Biochemist: Which surface of the target, an archaeal SRPBCC family protein, does this 63-residue minibinder have to cover?

Target sequence: MVFARTKLTIYDDVFDKSKYRKDITINYSGPNPQKFYNKTRELMVTVFKVPEEHIQEVTYTWEKSGDKQKFKFTWIVSRVYDIYTFAKIEVALEGFVEGGKGTAKIKFEPQLWSEFPQDTLFQQSIFYQLWWRLWMTLFYQKKRDRYHEFTKKITNDFAEGLKQYAEELRQGG

Starting binder: EEIEIYDYGIRVVVPNEKGDRYTYIEVYMEFETGDDEEDREIVEELVEEVKKLLKLIAKLRQQ

A model of the two together, with the target as the first chain:
Amino acid sequence: MVFARTKLTIYDDVFDKSKYRKDITINYSGPNPQKFYNKTRELMVTVFKVPEEHIQEVTYTWEKSGDKQKFKFTWIVSRVYDIYTFAKIEVALEGFVEGGKGTAKIKFEPQLWSEFPQDTLFQQSIFYQLWWRLWMTLFYQKKRDRYHEFTKKITNDFAEGLKQYAEELRQGG
Amino acid sequence: EEIEIYDYGIRVVVPNEKGDRYTYIEVYMEFETGDDEEDREIVEELVEEVKKLLKLIAKLRQQ
Repeated sequence: MVFARTKLTIYDDVFDKSKYRKDITINYSGPNPQKFYNKTRELMVTVFKVPEEHIQEVTYTWEKSGDKQKFKFTWIVSRVYDIYTFAKIEVALEGFVEGGKGTAKIKFEPQLWSEFPQDTLFQQSIFYQLWWRLWMTLFYQKKRDRYHEFTKKITNDFAEGLKQYAEELRQGG
Repeated sequence: EEIEIYDYGIRVVVPNEKGDRYTYIEVYMEFETGDDEEDREIVEELVEEVKKLLKLIAKLRQQ
């Protein structure tokens, strides 16, 4: 006897994916682009209001050769809304610095995720439980719409924070 | 709307009315019996029922 396990996942992009860029990209050219590493992590905590344990650092590459540095970082941030729904925000920072000047590119793509796990013992139970969970999704939609709008807001605030820091960094390093 | 069927699940891609934003609905199913052909038949049957439900849900969410 084998168990059947099912997982209903609903996720949608916060920004459009069709004809336009499906993420927000910030390009920086100027002094000390490597300083974005600490600022980006700071804004993740302060703007998304998540604890450090909800920030997963997926990639950390920082290569140094003489006065040249090449760096690439990727994070996955999870902002929990309730027991089913959270915002999943992938943030990537990459760049190059030579002689105290260089470039940085910060790209982030927010998504709203809802997960509804189920355990079933029989095939007929699977059909019933899947049907019930799909109906629950219909009634839950109003809450998801609210979470979606909030995710859009905090992601835009994060972008503005990075843009403001870019201006400060250009002026004073 | 677009429905993608895998051996172990279904993914439904639902555009909004403008067609410029997408919602993804995935049902992942994992079975373990003692017979590969029986597992495939069970998955195919479940996929058909889930596909009907996901299509209905996706249509209702876009109204």

Structural biologist: The target's N-terminal strand and a helical stretch rich in aromatic residues and leucines. All structures and binding effects here are computed, not measured.

Biochemist: What's the binder edit p.Gly34Glu likely to do to binding?

Structural biologist: Likely enhance it greatly, so this becomes the working design. The starting binder has no reliable placement, whereas this variant docks. Yet Glu34, on the binder's second strand, only grazes target Met1, so contacts don't explain the gain. Replacing a flexible glycine may steady the strand.

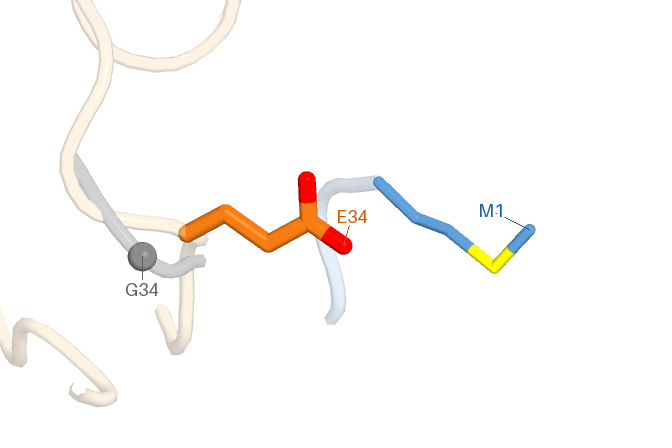
Position 34 in p.Gly34Glu beside target Met1, with the old binder overlaid on the new pose, the old residue gray, the new orange and the target blue. Dashes in these pictures mark polar contacts in a single prediction; the text follows the consensus of the predictions, so the two can differ.

Biochemist: Would p.Lys18Leu + p.Thr33Ala + p.Glu34Asp + p.Ile57Thr hurt the binder's grip?

Structural biologist: Yes, predicted binding weakens sharply, and no convincing complex forms. Binder Thr33 normally rests on target Val2, and Ile57, in the binder's helix, on target Leu134. Smaller replacements may loosen both spots, though no edit is isolated.

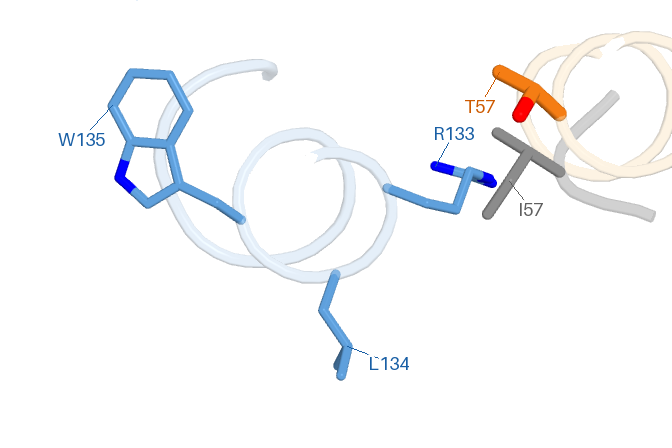
The p.Ile57Thr edit with target Arg133, Leu134 and Trp135.

Biochemist: Estimate whether p.Tyr22Asn + p.Thr23Lys + p.Val27Gln + p.Phe31Leu improves, impairs or maintains binding.

Structural biologist: Likely impairs it severely, leaving the docking uncertain. All lie on the second strand, where the working design's Thr23 meets target Asp12, Val27 meets target Leu130, and Phe31 covers target Val2 and Ala4. Polar glutamine facing a leucine is one plausible cost.

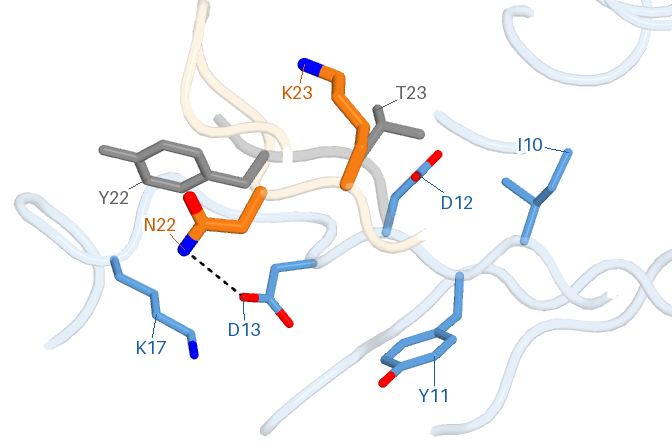
The p.Tyr22Asn + p.Thr23Lys edits with target Tyr11, Asp12 and Asp13.

Biochemist: What's p.Tyr24Ile + p.Glu26Leu + p.Phe31Tyr + p.Glu49Ile likely to do?

Structural biologist: Likely diminish binding greatly, with no dependable placement. Binder Tyr24 and Glu26 ordinarily form backbone hydrogen bonds with target Tyr11 and Thr9, and binder Glu49 lies against target Phe127. The replacements could make the same backbone bonds, so altered packing or folding seems likelier to blame.

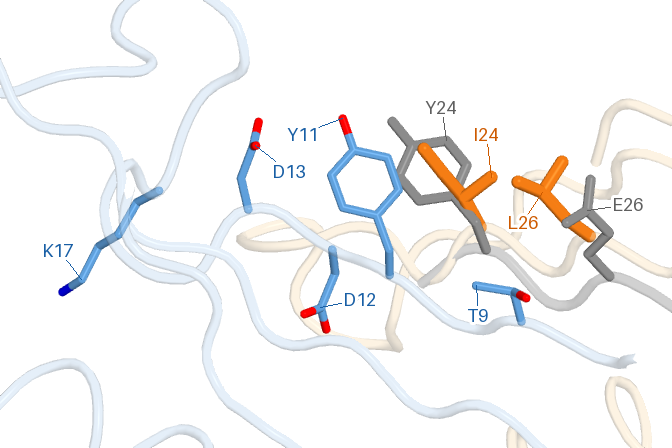
The p.Tyr24Ile + p.Glu26Leu edits with target Thr9 and Tyr11.

Biochemist: Would p.Glu30Phe + p.Glu32Arg + p.Thr33Lys + p.Val50Ile hurt its grip?

Structural biologist: Yes, badly in the prediction, which cannot place the binder. Phenylalanine cannot replace binder Glu30's salt bridge to target Arg5, and new positive charges along the strand might repel that arginine.

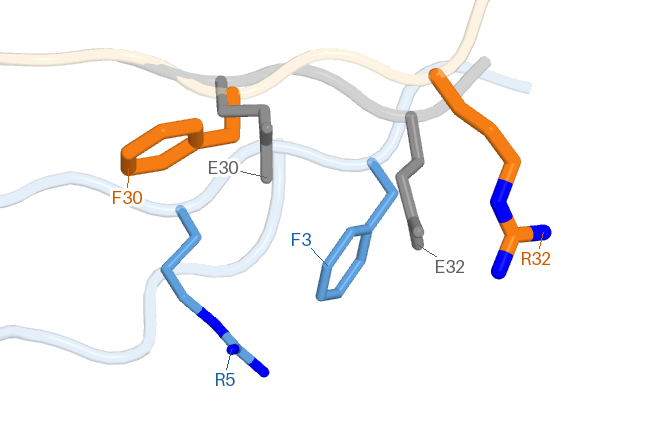
The p.Glu30Phe + p.Glu32Arg edits with target Phe3 and Arg5.

Biochemist: Does p.Leu53Met improve, impair or maintain binding?

Structural biologist: Likely maintains it, and the working design keeps leucine. This helix position nestles against target Trp131 and Leu134. Methionine, also hydrophobic, preserves that and reaches target Phe127 without evident benefit.

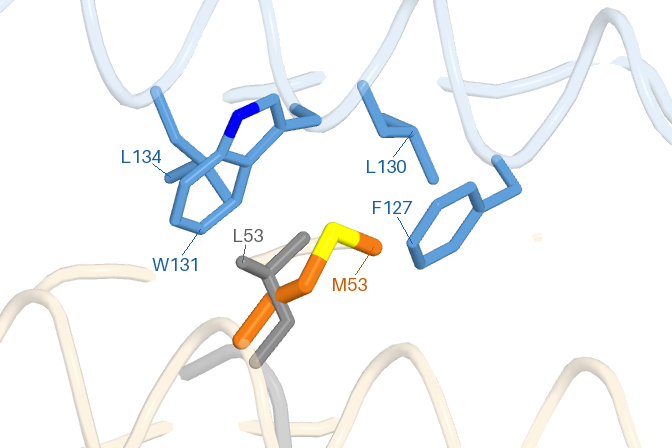
The p.Leu53Met edit with target Phe127, Trp131 and Leu134.

Biochemist: What's p.Asp20Gly likely to do?

Structural biologist: Likely diminish binding. Asp20, in a binder loop, sits near the like charge of target Asp16, but also packs against it and makes a backbone hydrogen bond with target Lys17. Glycine only brushes them, and binder Glu30's salt bridge disappears too. Added flexibility may outweigh any relief from repulsion.

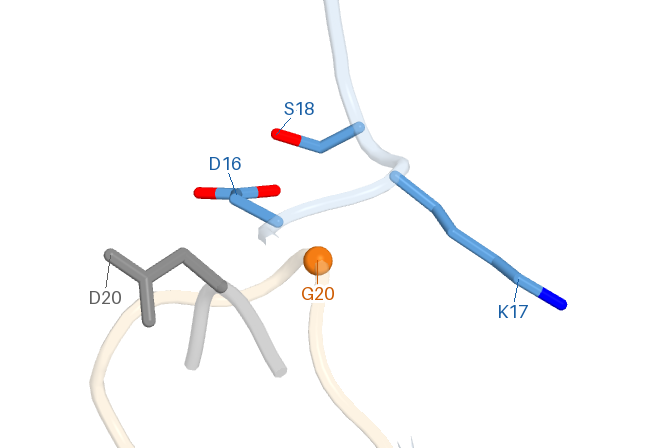
The p.Asp20Gly edit, old binder overlaid, with target Asp16, Lys17 and Ser18.

Biochemist: Would p.Glu34Phe hurt the grip?

Structural biologist: No, binding is expected to hold steady, and glutamate stays. Either side chain just skims target Met1, although binder Thr23 gains a hydrogen bond to target Asp12. Such different residues faring alike suggests that the earlier gain comes from removing glycine.

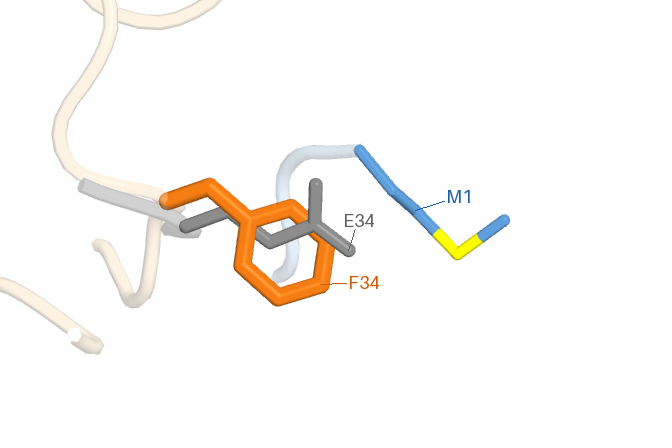
The p.Glu34Phe edit with target Met1.

Biochemist: Estimate the effect of p.Glu2Lys + p.Met29Leu + p.Glu32Ile + p.Arg61Tyr.

Structural biologist: It likely impairs binding greatly. The edited strand positions keep their contacts, but the helix changes. Binder Arg61 leans on target Leu138 and hydrogen-bonds to target Gln141; tyrosine meets target Ile10 instead, and binder Leu60 leaves target Trp135. That suggests a poorly seated helix end.

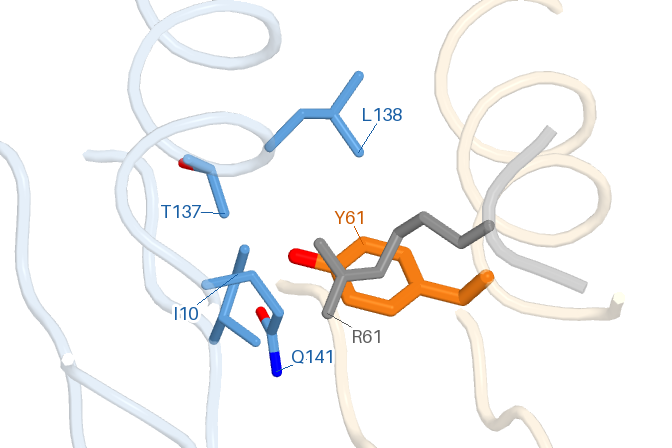
The p.Arg61Tyr edit with target Ile10, Leu138 and Gln141.

Biochemist: What's p.Ile25Val + p.Glu30Gln + p.Glu49Ser + p.Arg61Phe likely to do?

Structural biologist: Likely diminish binding sharply. Binder Gln30 keeps the backbone bond to target Arg5 but lacks the salt bridge. Binder Phe61 shifts to target Thr137, and Leu60 again loses target Trp135. A ring at 61 looks unhelpful, though neither variant tests it alone.

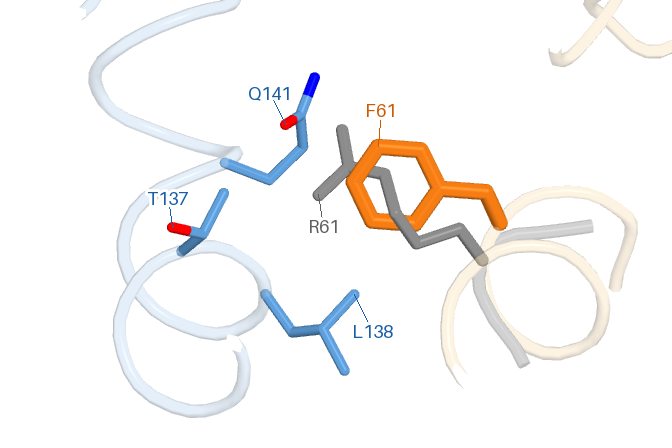
The p.Arg61Phe edit with target Thr137, Leu138 and Gln141.

Biochemist: Would p.Arg21Tyr + p.Tyr28Asp + p.Glu32Ile + p.Ile42Phe hurt the grip?

Structural biologist: No, predicted binding improves, making this the working design. In the binder's loop, Tyr21 retains arginine's contact with target His148, adds target Asp12 and removes a positive charge near target Lys152. In its helix, the larger Phe42 spans target Val2 and Gln123. Binder Asp28 and Ile32 preserve backbone bonds to target Lys7 and Phe3. Elsewhere, binder Ile57 gains target Trp135, while Val50 loses target Leu130. No single edit can take the credit.

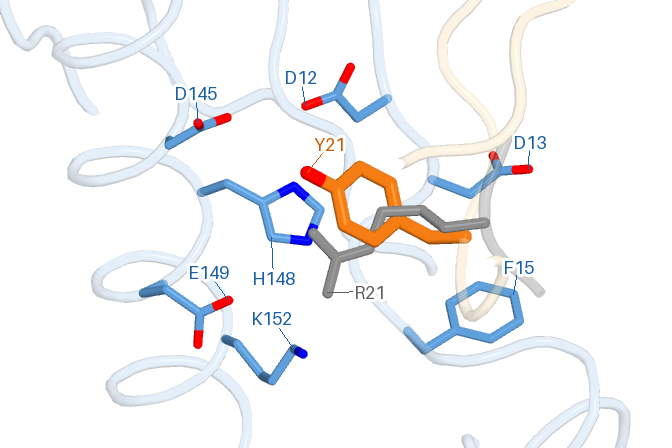
The p.Arg21Tyr edit with target Asp12, His148 and Lys152.

Biochemist: Estimate whether p.Tyr24Ala + p.Glu26Ile + p.Glu30Val + p.Phe42Ser improves, impairs or maintains binding.

Structural biologist: Likely impairs it. The backbone pairing survives, and binder Ile26 adds packing against target Tyr11. However, binder Val30 cannot form the salt bridge, and Ser42 scarcely reaches target Val2 and Gln123. Side chains apparently matter even when the strands stay paired.

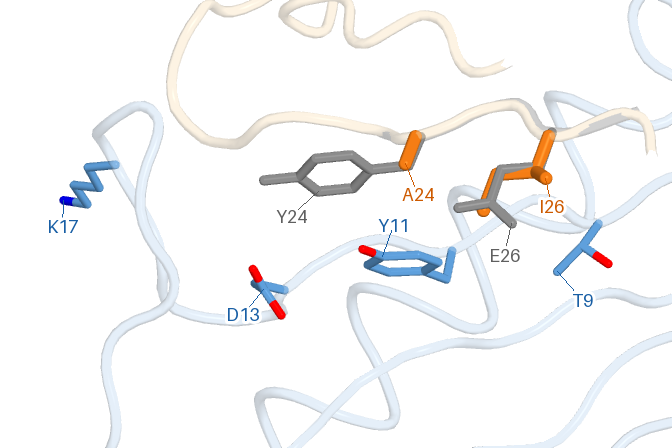
The p.Tyr24Ala + p.Glu26Ile edits with target Thr9 and Tyr11.

Biochemist: What's p.Asn16Arg likely to do?

Structural biologist: Likely diminish binding greatly. Neither residue at this loop position touches the target consistently, so the effect seems indirect. Binder Arg11, Ile25 and Ile57 lose target Tyr11, Ile10 and Trp135, respectively. Gains elsewhere, including a salt bridge from binder Lys18 to target Asp145, apparently don't compensate.

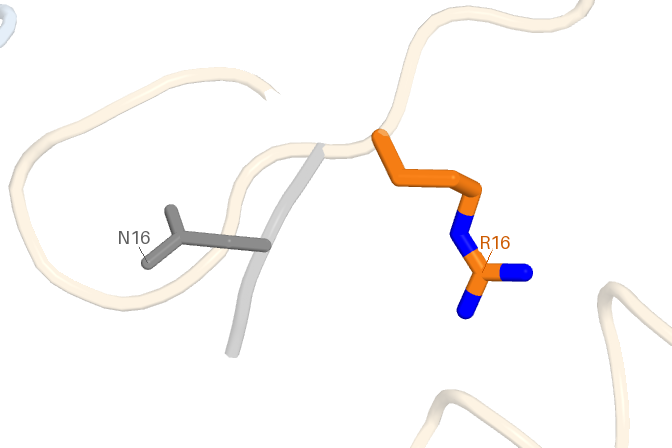
The p.Asn16Arg edit, old binder overlaid, with no target residue near enough to draw.

Biochemist: Would p.Arg11Glu + p.Glu34Pro + p.Ile57Gly + p.Leu60Met hurt the grip?

Structural biologist: Yes, modelled binding weakens. Position 11, on the binder's first strand, loses its hydrogen bond to target Tyr11. Binder Gly57 gives up isoleucine's packing against target Leu134, Trp135 and Leu138, while Met60 keeps leucine's contacts. Glycine in a helix and proline in a strand could also strain the fold.

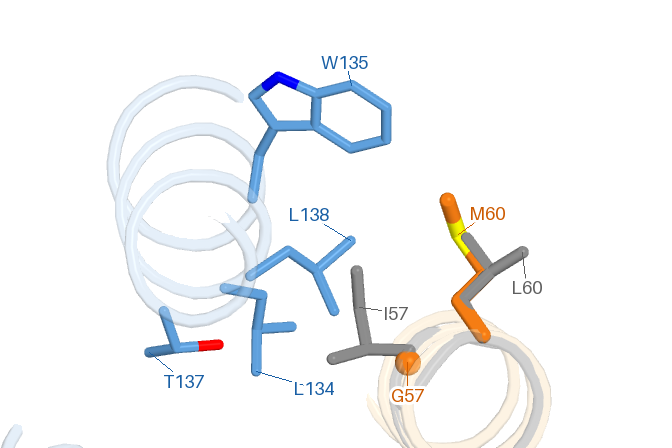
The p.Ile57Gly + p.Leu60Met edits with target Leu134, Trp135 and Leu138.

Biochemist: Your estimate for p.Asp20Asn + p.Glu26Arg + p.Met29Ser + p.Glu30Ile?

Structural biologist: It likely impairs binding severely, and no trustworthy arrangement emerges. Binder Asp20 and Met29 make only glancing contacts beforehand, whereas both glutamates pair with the target's strand. Losing their negative charge, and the salt bridge to target Arg5, may contribute.

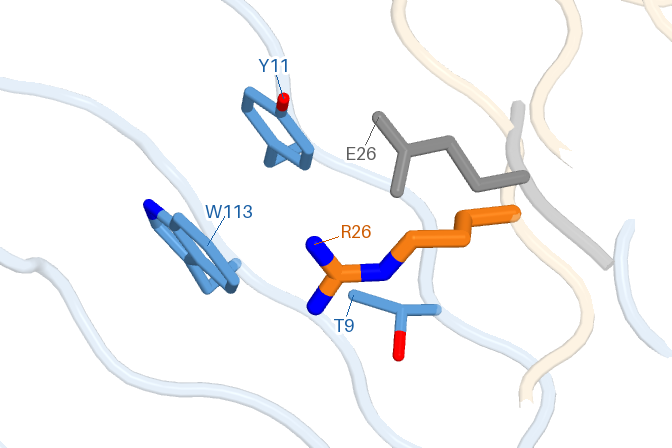
The p.Glu26Arg edit with target Thr9, Tyr11 and Trp113.

Biochemist: What's p.Ile57Asp likely to do?

Structural biologist: Likely diminish binding greatly. Aspartate loses target Trp135 and hardly meets target Leu134 and Leu138, presumably because burying a charge in this oily patch is costly. Binder Arg11, Leu53 and Arg61 also lose contacts with target Tyr11, Phe127 and Leu138, respectively.

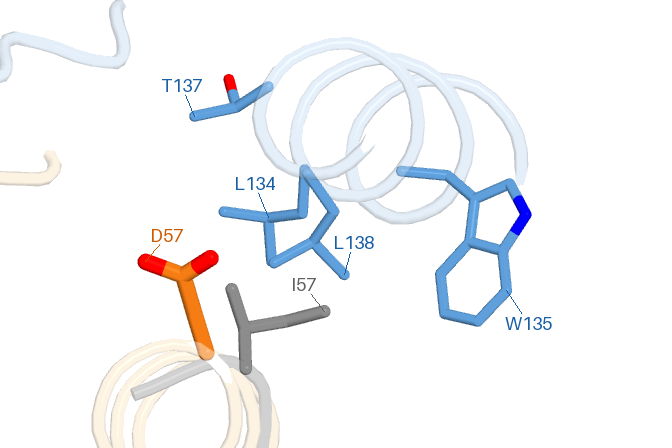
The p.Ile57Asp edit with target Leu134, Trp135 and Leu138.

Biochemist: Would p.Ile32Phe hurt the grip?

Structural biologist: No, predicted binding stays about the same, so isoleucine remains. Phenylalanine keeps the backbone bond to target Phe3 and adds packing against target Phe3 and Arg5, seemingly to little effect.

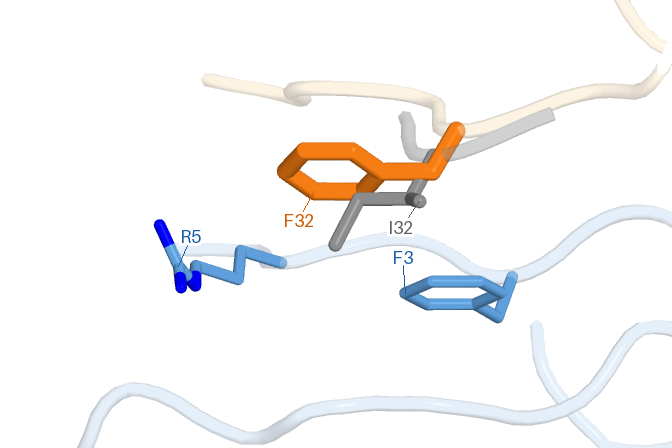
The p.Ile32Phe edit with target Phe3 and Arg5.

Biochemist: Which design comes out best overall?

Structural biologist: The one carrying p.Arg21Tyr + p.Tyr28Asp + p.Glu32Ile + p.Gly34Glu + p.Ile42Phe. It is predicted to bind far better than the start, with a confidently modelled interface.

Its sequence: EEIEIYDYGIRVVVPNEKGDYYTYIEVDMEFITEDDEEDREFVEELVEEVKKLLKLIAKLRQQ

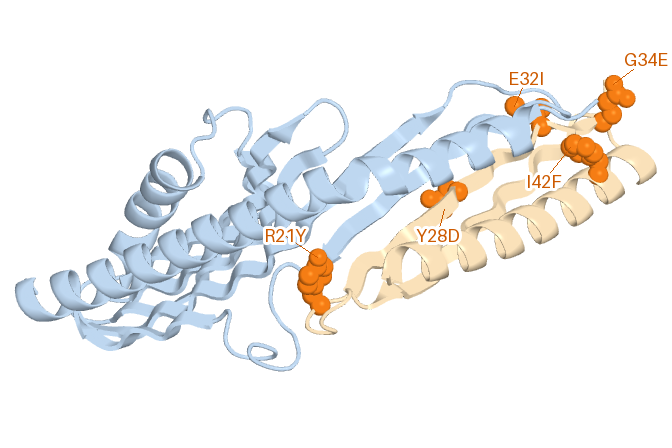
The whole final complex, target pale blue and binder pale orange, with side chains that differ from the start as orange spheres.

Biochemist: So what does this target want from a binder?

Structural biologist: The predictions favor a strand paired with the target's N-terminal strand through the backbone of binder positions 24, 26, 28, 30 and 32, with glutamate at 30 facing target Arg5. Binder positions 32 and 34 allow some variety.

They also favor a hydrophobic helix face, with binder Leu46, Leu53, Leu54, Ile57 and Leu60 covering target Ile126, Phe127, Trp131, Leu134, Trp135 and Leu138. Methionine also serves at 53. Aromatics at binder positions 21 and 42 and arginines at 11 and 61 look useful, though that evidence comes from combined edits.

They disfavor aspartate at binder position 57, glycine at 20 or 34, arginine at 16 and, less certainly, an aromatic ring at 61 or loss of the acid at 30.